The target is a sugar-binding protein from Flavobacteriaceae.

Target sequence: MKKIIFTLTFLLATIASFSQNLTQKYNSYLERTEFYDSSGKMVAYAKENTYLNRTEYYDSYGKLIKYETNNQYLNRTETYDSSGRQQGYEKNNSYLNQNETYNQSGQQQLTKKWNEYLKRYEVYDSFGKMRGYYTYNSYLKQWDYTSASY

Starting binder: SEALKKTIRFLLKFAQKNLDDAKKKPSSDDVNELIKAFRDTIKAAKQYQSDLNNLADPALIATAKDSLLKAMTTLIAVAEDYDKKQEAAAAKHQ

The two are predicted to dock like this:
């Protein structure tokens, strides 16, 4: 048992030390949005597929991760994994002036609200806790996510 | 990023082995609590792994990480309590 406890404690500390925030920037030469980790390494990219009318996300090796399609009948953006299984969707709620993210079961997971005073999109979980926010860097033409959790 | 994904794969393999070993023990409330803590940790680790691999929304990734760290903290506490109770039970039979 003590060996198991030591191993779990080491793994906990290791996982806790990793940052998952990505920066994204548009590459106009390759016509794609590129996602970079904190070390500056590209880990994914997104491209528009005009044939299929969808946004496709690829890992750094060119393997399809997921894709997004607009469903005009339900007025929402649907996300599918590489096997075509729906992962969830998001929609704008114009009455509450917010973007809402749902899982495939229709349970609301996130709410994104624009804060006009702070000029940022605030992201709330299903319990109403702010998890972070997006700010726009106009010099780099990119949205940066900042985590509120410590 | 590769180091984190490798760490999660190791955690899943390690936790599954220990869950399987716990299931071989005689049933008791202490064993069942340990089994539940391993299952909860595996579930949270699988969700975090899936969110990382699928480039989920940063807020969802952060939520899954927090859930995994909480599940692991609980598992460590349950494992410590289990070990303490086993030592106490052994002392009573001596």
């Amino acid at each position: 048992m003590k060996k198991i406890i030591f191993t779990l404690t080491f793994l906990l500390a290791t996982i806790a030390s990793f940052s998952q925030n990505l920066t994204q920037k548009y590459n106009s030469y390759l016509e794609r949005t590129e996602f970079y980790d904190s070390s500056g390494k590209m880990v994914a990219y997104a491209k528009e597929n005009t044939y299929l009318n969808r946004t496709e996300y690829y890992d750094s090796y060119g393997k399809l991760i997921k894709y997004e399609t607009n469903n005009q009948y339900l007025n929402r953006t649907e996300t599918y994994d590489s096997s075509g299984r729906q992962q969830g969707y998001e929609k704008n709620n114009s009455y509450l002036n917010q973007n809402e993210t749902y899982n495939q079961s229709g349970q609301q997971q996130l709410t994104k609200k624009w804060n006009e005073y702070l000029k940022r999109y605030e992201v709330y979980d299903s319990f109403g806790k702010m998890r972070g926010y997006y700010t726009y860097n106009s010099y780099l033409k990119q949205w940066d996510y900042t985590s509120a959790s410590y | 990023s590769e180091a984190l994904k490798k760490t999660i794969r190791f955690l899943l393999k390690f936790a599954q082995k220990n869950l399987d070993d716990a299931k071989k023990k005689p049933s008791s409330d202490d064993v069942n609590e340990l089994i539940k803590a391993f299952r909860d940790t595996i579930k949270a680790a699988k969700q975090y792994q899936s969110d990382l691999n699928n480039l989920a929304d940063p807020a969802l990734i952060a939520t899954a990480k927090d859930s995994l760290l909480k599940a692991m903290t609980t598992l460590i506490a349950v494992a410590e309590d289990y070990d303490k109770k086993q030592e106490a039970a052994a002392a009573k039979h001596q």

All structures and effects here are model predictions, untested by experiment.

Might you tell me whether p.Pro58Ser with p.Tyr82Phe is predicted to weaken the starting binder?

Result: Yes, predicted binding is weaker, so the start remains the incumbent, the best design so far. In binder helix 3, Pro58 rests against target Tyr134 and Tyr145, whereas serine reaches only Tyr145. Phe82 still meets target Met1, so the lost ring contact is the likelier cause.

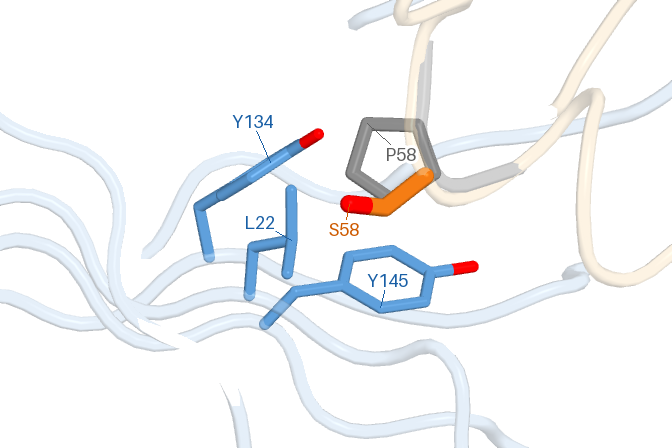
The p.Pro58Ser site near target Tyr134 and Tyr145, with the old side chain gray, the new one orange and target residues blue. In every panel, a dashed line is a polar contact in that particular model; the text follows the consensus of the predictions, so the two can differ.

Would you expect p.Thr7Ile with p.Glu80Lys to help the binder engage the target?

Result: No, predicted engagement seems unaffected, and the incumbent stays. In binder helix 1, Ile7 keeps target Ile15 and adds Phe18, without evident benefit. Binder position 80 touches target Ile5 with either charge.

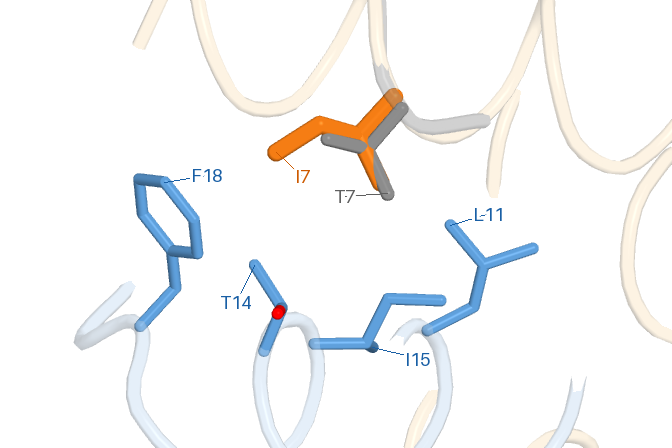
The p.Thr7Ile site near target Ile15 and Phe18.

What happens to modelled binding when the binder carries p.Leu34Phe and p.Glu87Leu?

Result: It probably stays level, and neither is kept. Phe34 in binder helix 2 sits more firmly against target Met1, while Leu87 gives up a salt bridge to target Lys2. These effects may be small or may cancel.

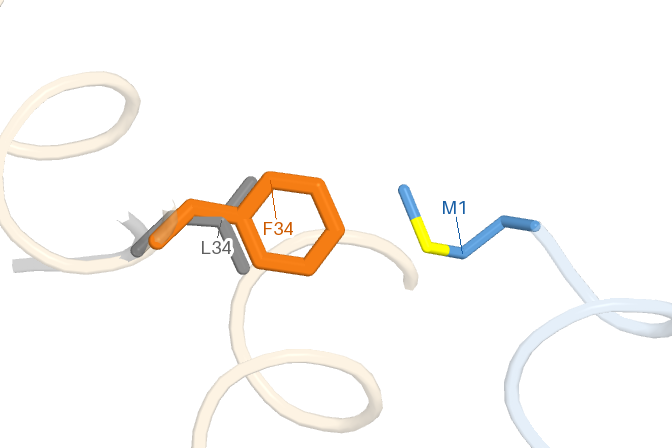
The p.Leu34Phe site beside target Met1.

If p.Ala59Val and p.Thr63Tyr were made, would you predict a stronger or weaker binder?

Result: Much weaker in the model, so both are dropped. In binder helix 3, Val59 adds target Tyr134 and Tyr145 to alanine's partners, Leu110 and Val123, and Tyr63 leans on target Arg131. Added contacts do not explain the loss, though crowding might.

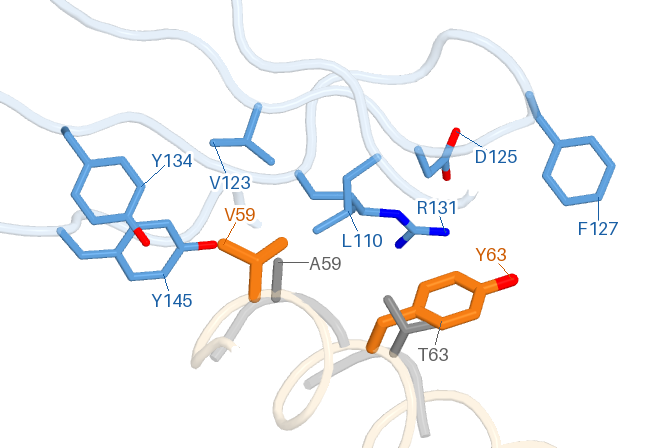
The p.Ala59Val and p.Thr63Tyr sites near target Leu110, Val123 and Arg131.

Could you tell me whether p.Ala59Asn with p.Glu80Arg weakens predicted binding?

Result: Yes, the prediction is far weaker, and the incumbent stands. Binder Asn59 hydrogen-bonds to target Tyr145, but neighbouring Pro58 loses that ring. Binder Arg80 still touches target Ile5. Since lysine was tolerated there, suspicion falls on the larger, polar residue at 59.

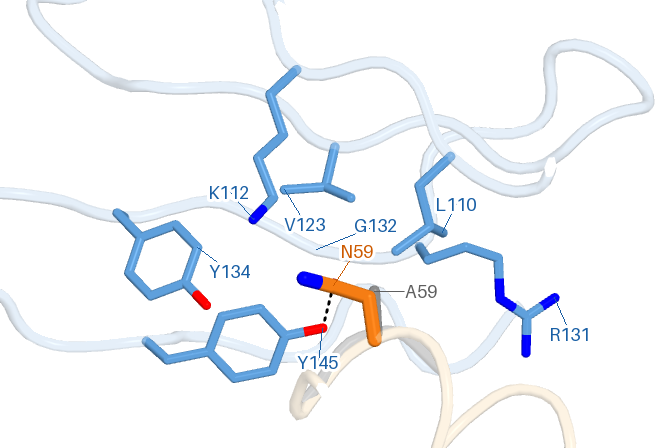
The p.Ala59Asn site among target Leu110, Val123 and Tyr145.

Would you expect p.Asn18Asp with p.Leu55Ala to help engagement?

Result: No, they should hinder it greatly and are discarded. In the binder's loop, Ala55 keeps the backbone hydrogen bond to target Lys66 but loses leucine's hydrophobic contacts with Phe35 and Ala44. Binder Asp18 still touches target Ile4, now placing a charge beside a nonpolar group. Either could be costly.

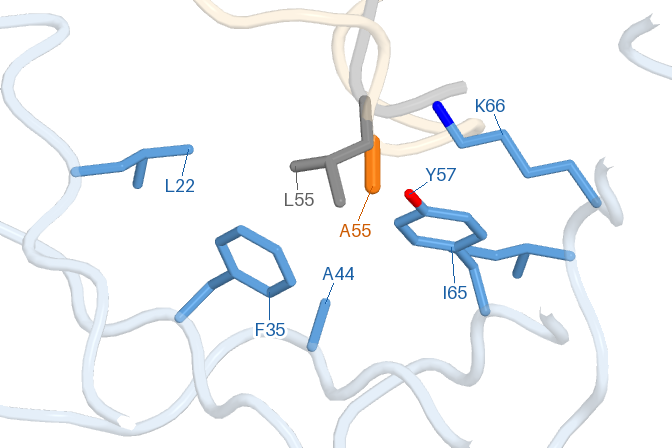
The p.Leu55Ala site near target Phe35, Ala44 and Lys66.

What happens to predicted binding with p.Glu80Ser and p.Tyr82Asn?

Result: It probably holds steady, leaving the incumbent in place. Both shorter side chains, late in binder helix 3, now only graze their target partners, Ile5 and Met1 respectively. Those contacts appear dispensable.

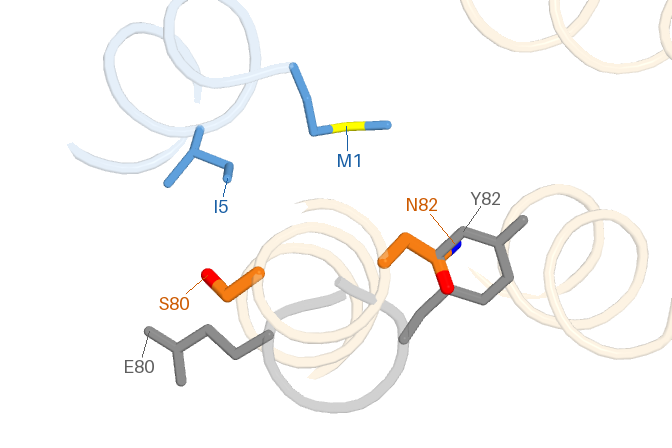
The p.Glu80Ser and p.Tyr82Asn sites near target Met1 and Ile5.

With p.Phe14Ser and p.Leu34Ile, would you predict a stronger or weaker binder?

Result: Neither; the prediction is comparable, and the incumbent remains. Binder Ser14 largely gives up phenylalanine's hold on target Ile4, Thr7 and Leu8. Binder Ile34 and Phe38 gain contact with target Met1, and Phe38 also with Ile4, perhaps compensating.

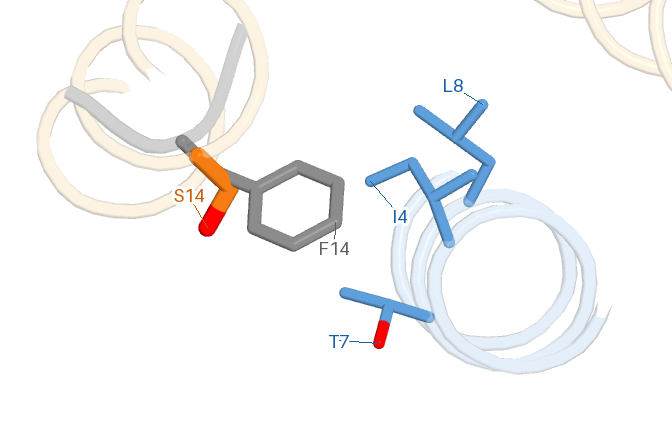
The p.Phe14Ser site facing target Ile4, Thr7 and Leu8.

I wonder whether p.Ala62Ser with p.Ser67Asp makes for a weaker binder in the model?

Result: Not weaker; predicted stronger, in fact, and this variant becomes the incumbent. Neither helix 3 position had a lasting target contact. Binder Ser62 now hydrogen-bonds to target Ser147, while Asp67 still has no partner. Binder Asp57 also gains a hydrogen bond to target Tyr134. The hydroxyl may seat this region better, although neither mutation is tested alone.

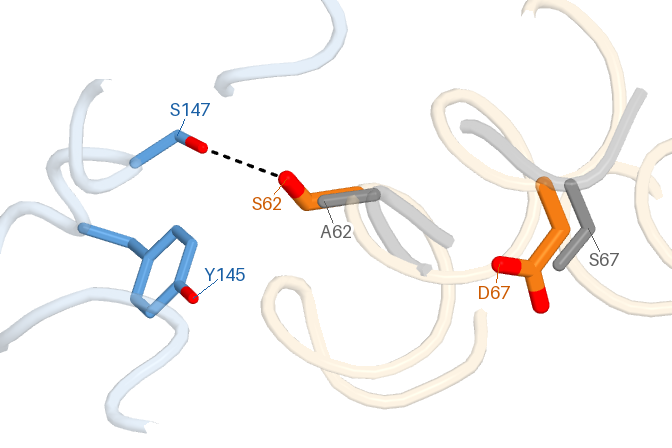
The p.Ala62Ser and p.Ser67Asp sites, with target Tyr145 and Ser147.

Would you expect p.Glu2Gln with p.Asp83Asn to help engagement?

Result: No, modelled engagement seems unchanged, and neither is adopted. Binder Gln2 loses a glancing contact with target Lys41. Binder Asn83 keeps target Met1 but, being neutral, forfeits the salt bridge to Lys2, which looks inessential.

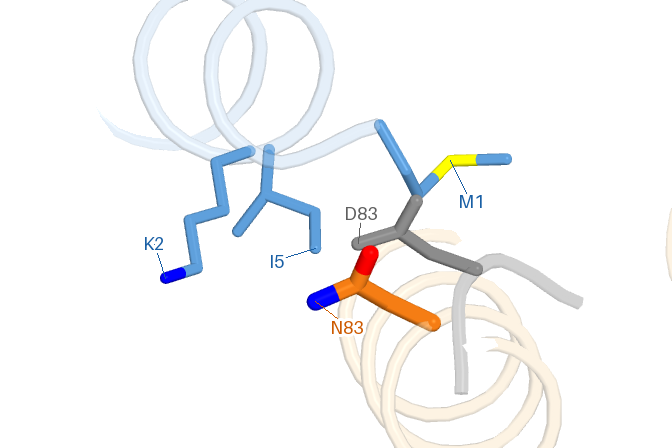
The p.Asp83Asn site near target Met1 and Lys2.

What happens to computed binding with p.Ala59Leu and p.Thr63Gln?

Result: It probably deteriorates sharply, so the incumbent stays. Binder Leu59 trades target Tyr145 for Asp125 and Arg131, and binder Gln63 loses Arg131. Binder Asp57 and Asp66 lose their polar links to target Tyr134 and Arg131 respectively. Leucine's bulk may displace its neighbours.

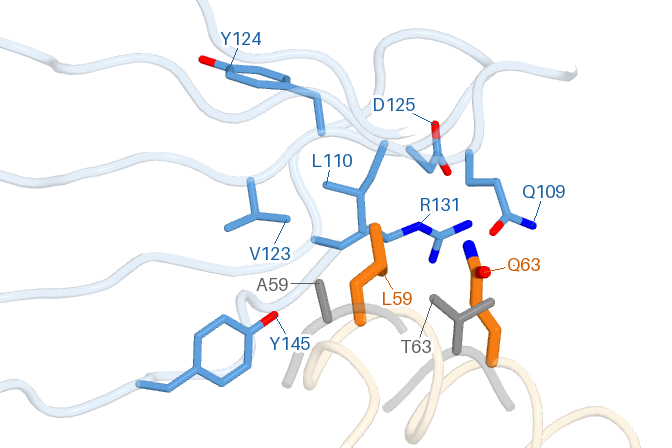
The p.Ala59Leu and p.Thr63Gln sites near target Val123, Asp125 and Arg131.

If p.Leu11Glu and p.Met72Ile were made, would you predict a stronger or weaker binder?

Result: Neither; predicted binding is similar, and both are set aside. Binder Glu11 still touches target Leu11, presumably through its carbon stem. Binder Ile72 keeps target Leu12 and swaps Leu11 and Ile15 for Leu8, suggesting that this hydrophobic helix accepts different shapes.

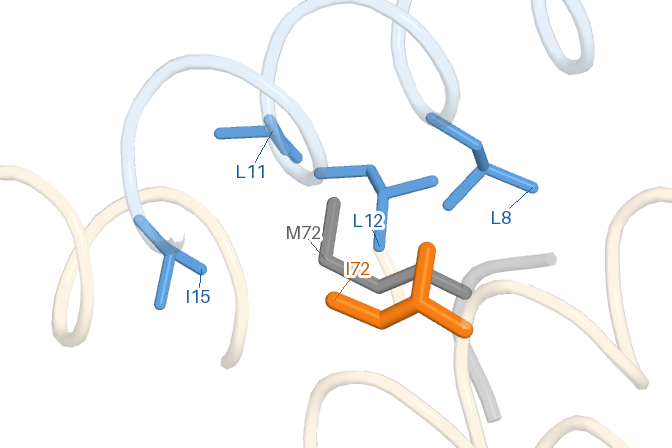
The p.Met72Ile site facing target Leu8, Leu11, Leu12 and Ile15.

Might you tell me whether p.Leu55Val with p.Glu80Pro weakens predicted binding?

Result: Not weaker, just equivalent in the model, so the incumbent remains. Binder Val55 exchanges target Phe35 and Tyr57 for Ala44 and keeps the backbone bond to Lys66. Valine may supply nonpolar bulk that alanine lacked. Binder Pro80, though unfavourable in helices, still meets target Ile5.

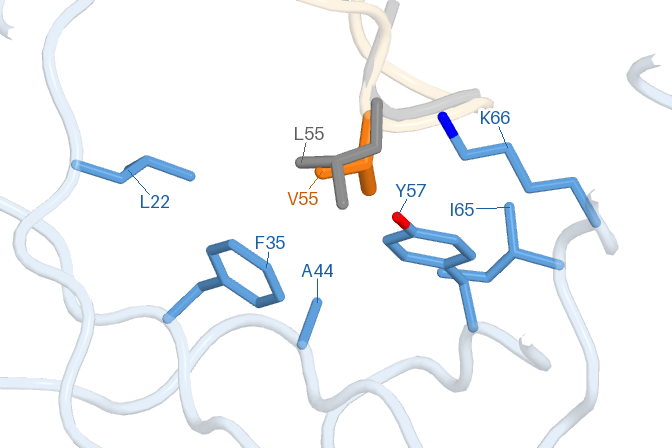
The p.Leu55Val site near target Phe35, Ala44, Tyr57 and Lys66.

Would you expect p.Ala59Val with p.Leu75Met to help engagement?

Result: No, they should hinder it severely, and neither is kept. Binder Met75 preserves the contact with target Leu8. Binder Val59 gains target Tyr134 as binder Asp57 and Pro58 both lose it. Valine has now fared badly alongside different mutations, implying little spare room at 59.

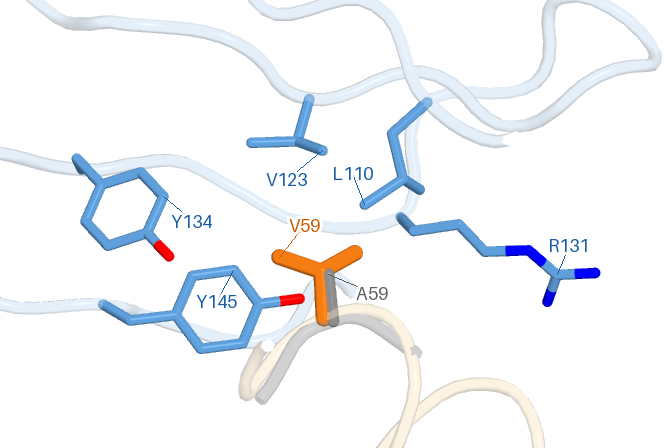
The p.Ala59Val site among target Leu110, Val123, Tyr134 and Tyr145.

What happens to predicted binding with p.Tyr48Trp and p.Lys65Leu?

Result: It probably worsens, and the incumbent stands. Trp48 in binder helix 2 still hydrogen-bonds to target Gln20. Leu65 in helix 3 touches target Ile15 but cannot replace lysine's hydrogen bonds to the backbone of Ala16 and Phe18. Losing that anchor at the target helix's end plausibly matters.

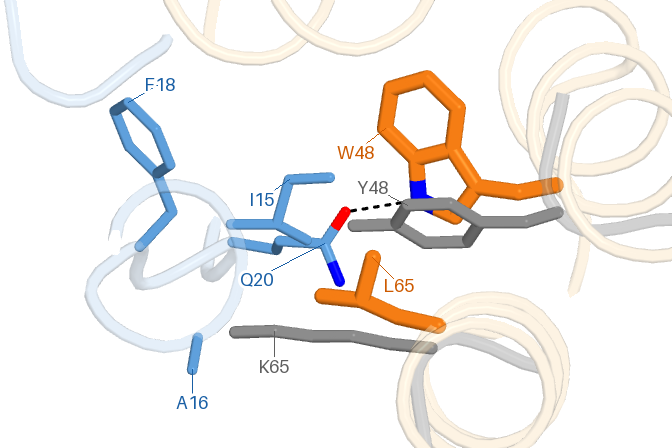
The p.Lys65Leu and p.Tyr48Trp sites near target Ala16, Phe18 and Gln20.

With p.Tyr48Trp and p.Leu60Tyr, would you predict a stronger or weaker binder?

Result: Neither; the prediction is much as before, and the incumbent stays. Binder Trp48 leaves target Gln20 for Ile15. Binder Tyr60 keeps target Gln109 and Leu110 and adds a hydrogen bond to Thr101. Tolerance of tryptophan here points to Leu65 as the previous variant's problem.

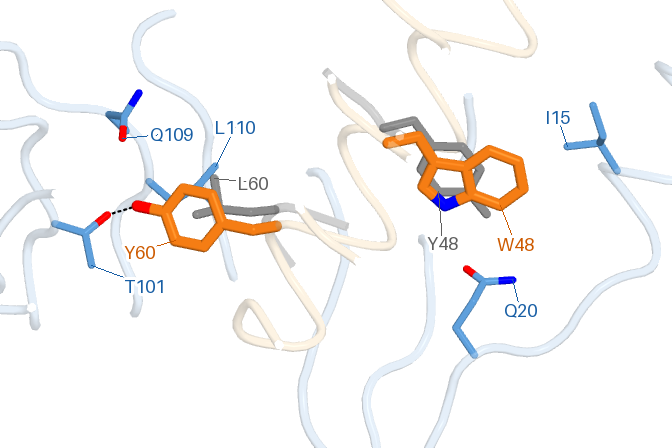
The p.Leu60Tyr and p.Tyr48Trp sites, with target Ile15, Gln20, Thr101 and Leu110.

Could you tell me whether p.Asp57Phe with p.Glu80Met weakens modelled binding?

Result: Yes, it is predicted weaker, and both are dropped. Binder Met80 keeps target Ile5. In the binder's loop, Phe57 rests against target Glu90, losing Leu110, the Lys112 salt bridge and the Tyr134 hydrogen bond. Some level variants also lost both polar links, so a bulky ring in charged surroundings may be part of the cost.

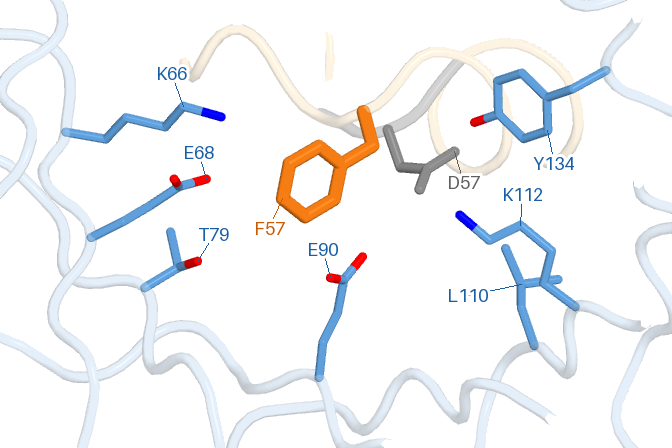
The p.Asp57Phe site near target Glu90, Lys112 and Tyr134.

Would you expect p.Asn54Gln with p.Thr63Met to help engagement?

Result: Yes, they should help, and this variant becomes the incumbent. At the end of binder helix 2, the longer Gln54 hydrogen-bonds to target Gln87, which asparagine only brushed. Binder Met63 extends threonine's contact with target Arg131 to Leu110 and Asp125, and its backbone hydrogen-bonds to Arg131. Flexible methionine may fit this surface well, but either mutation could account for the gain.

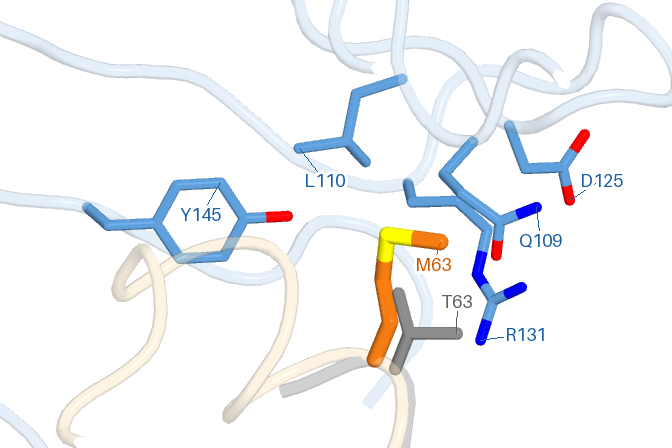
The p.Thr63Met site near target Leu110, Asp125 and Arg131.

The best design overall carries p.Asn54Gln, p.Ala62Ser, p.Thr63Met and p.Ser67Asp, and is predicted to bind far better than the start.

Final binder: SEALKKTIRFLLKFAQKNLDDAKKKPSSDDVNELIKAFRDTIKAAKQYQSDLNQLADPALISMAKDDLLKAMTTLIAVAEDYDKKQEAAAAKHQ

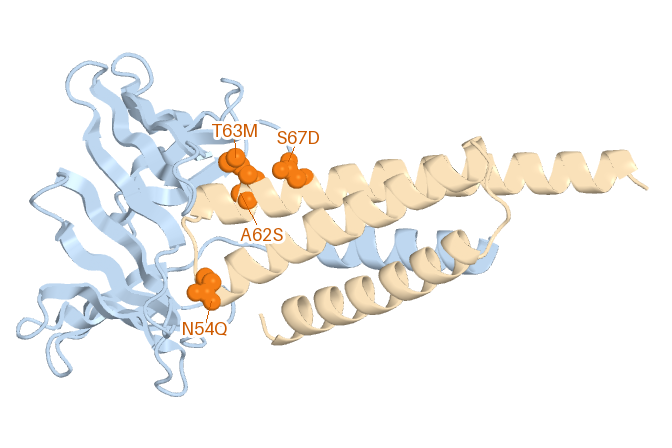
The final complex, with the target pale blue, the binder pale orange and side chains that differ from the start as orange spheres.

The predictions favor a binder that covers the target's first helix with largely hydrophobic side chains and fits closely against its strands. The helical side tolerates many substitutions, especially at binder position 80, but seems to want Lys65 bonding to the target backbone.

Against the strands, the predictions favor a branched hydrophobic residue at binder position 55, aspartate at 57 near target Lys112, proline at 58 and, above all, little alanine at 59. Gains come from pairing Gln54 with Met63, and Ser62 with Asp67. In the final model, binder Ser62 lies against target Tyr145 and binder Asp67 forms a salt bridge with target Arg131.

They disfavor enlarging binder position 59, shrinking 55 to alanine, and making 57 or 65 hydrophobic, although each of these is inferred from paired mutations.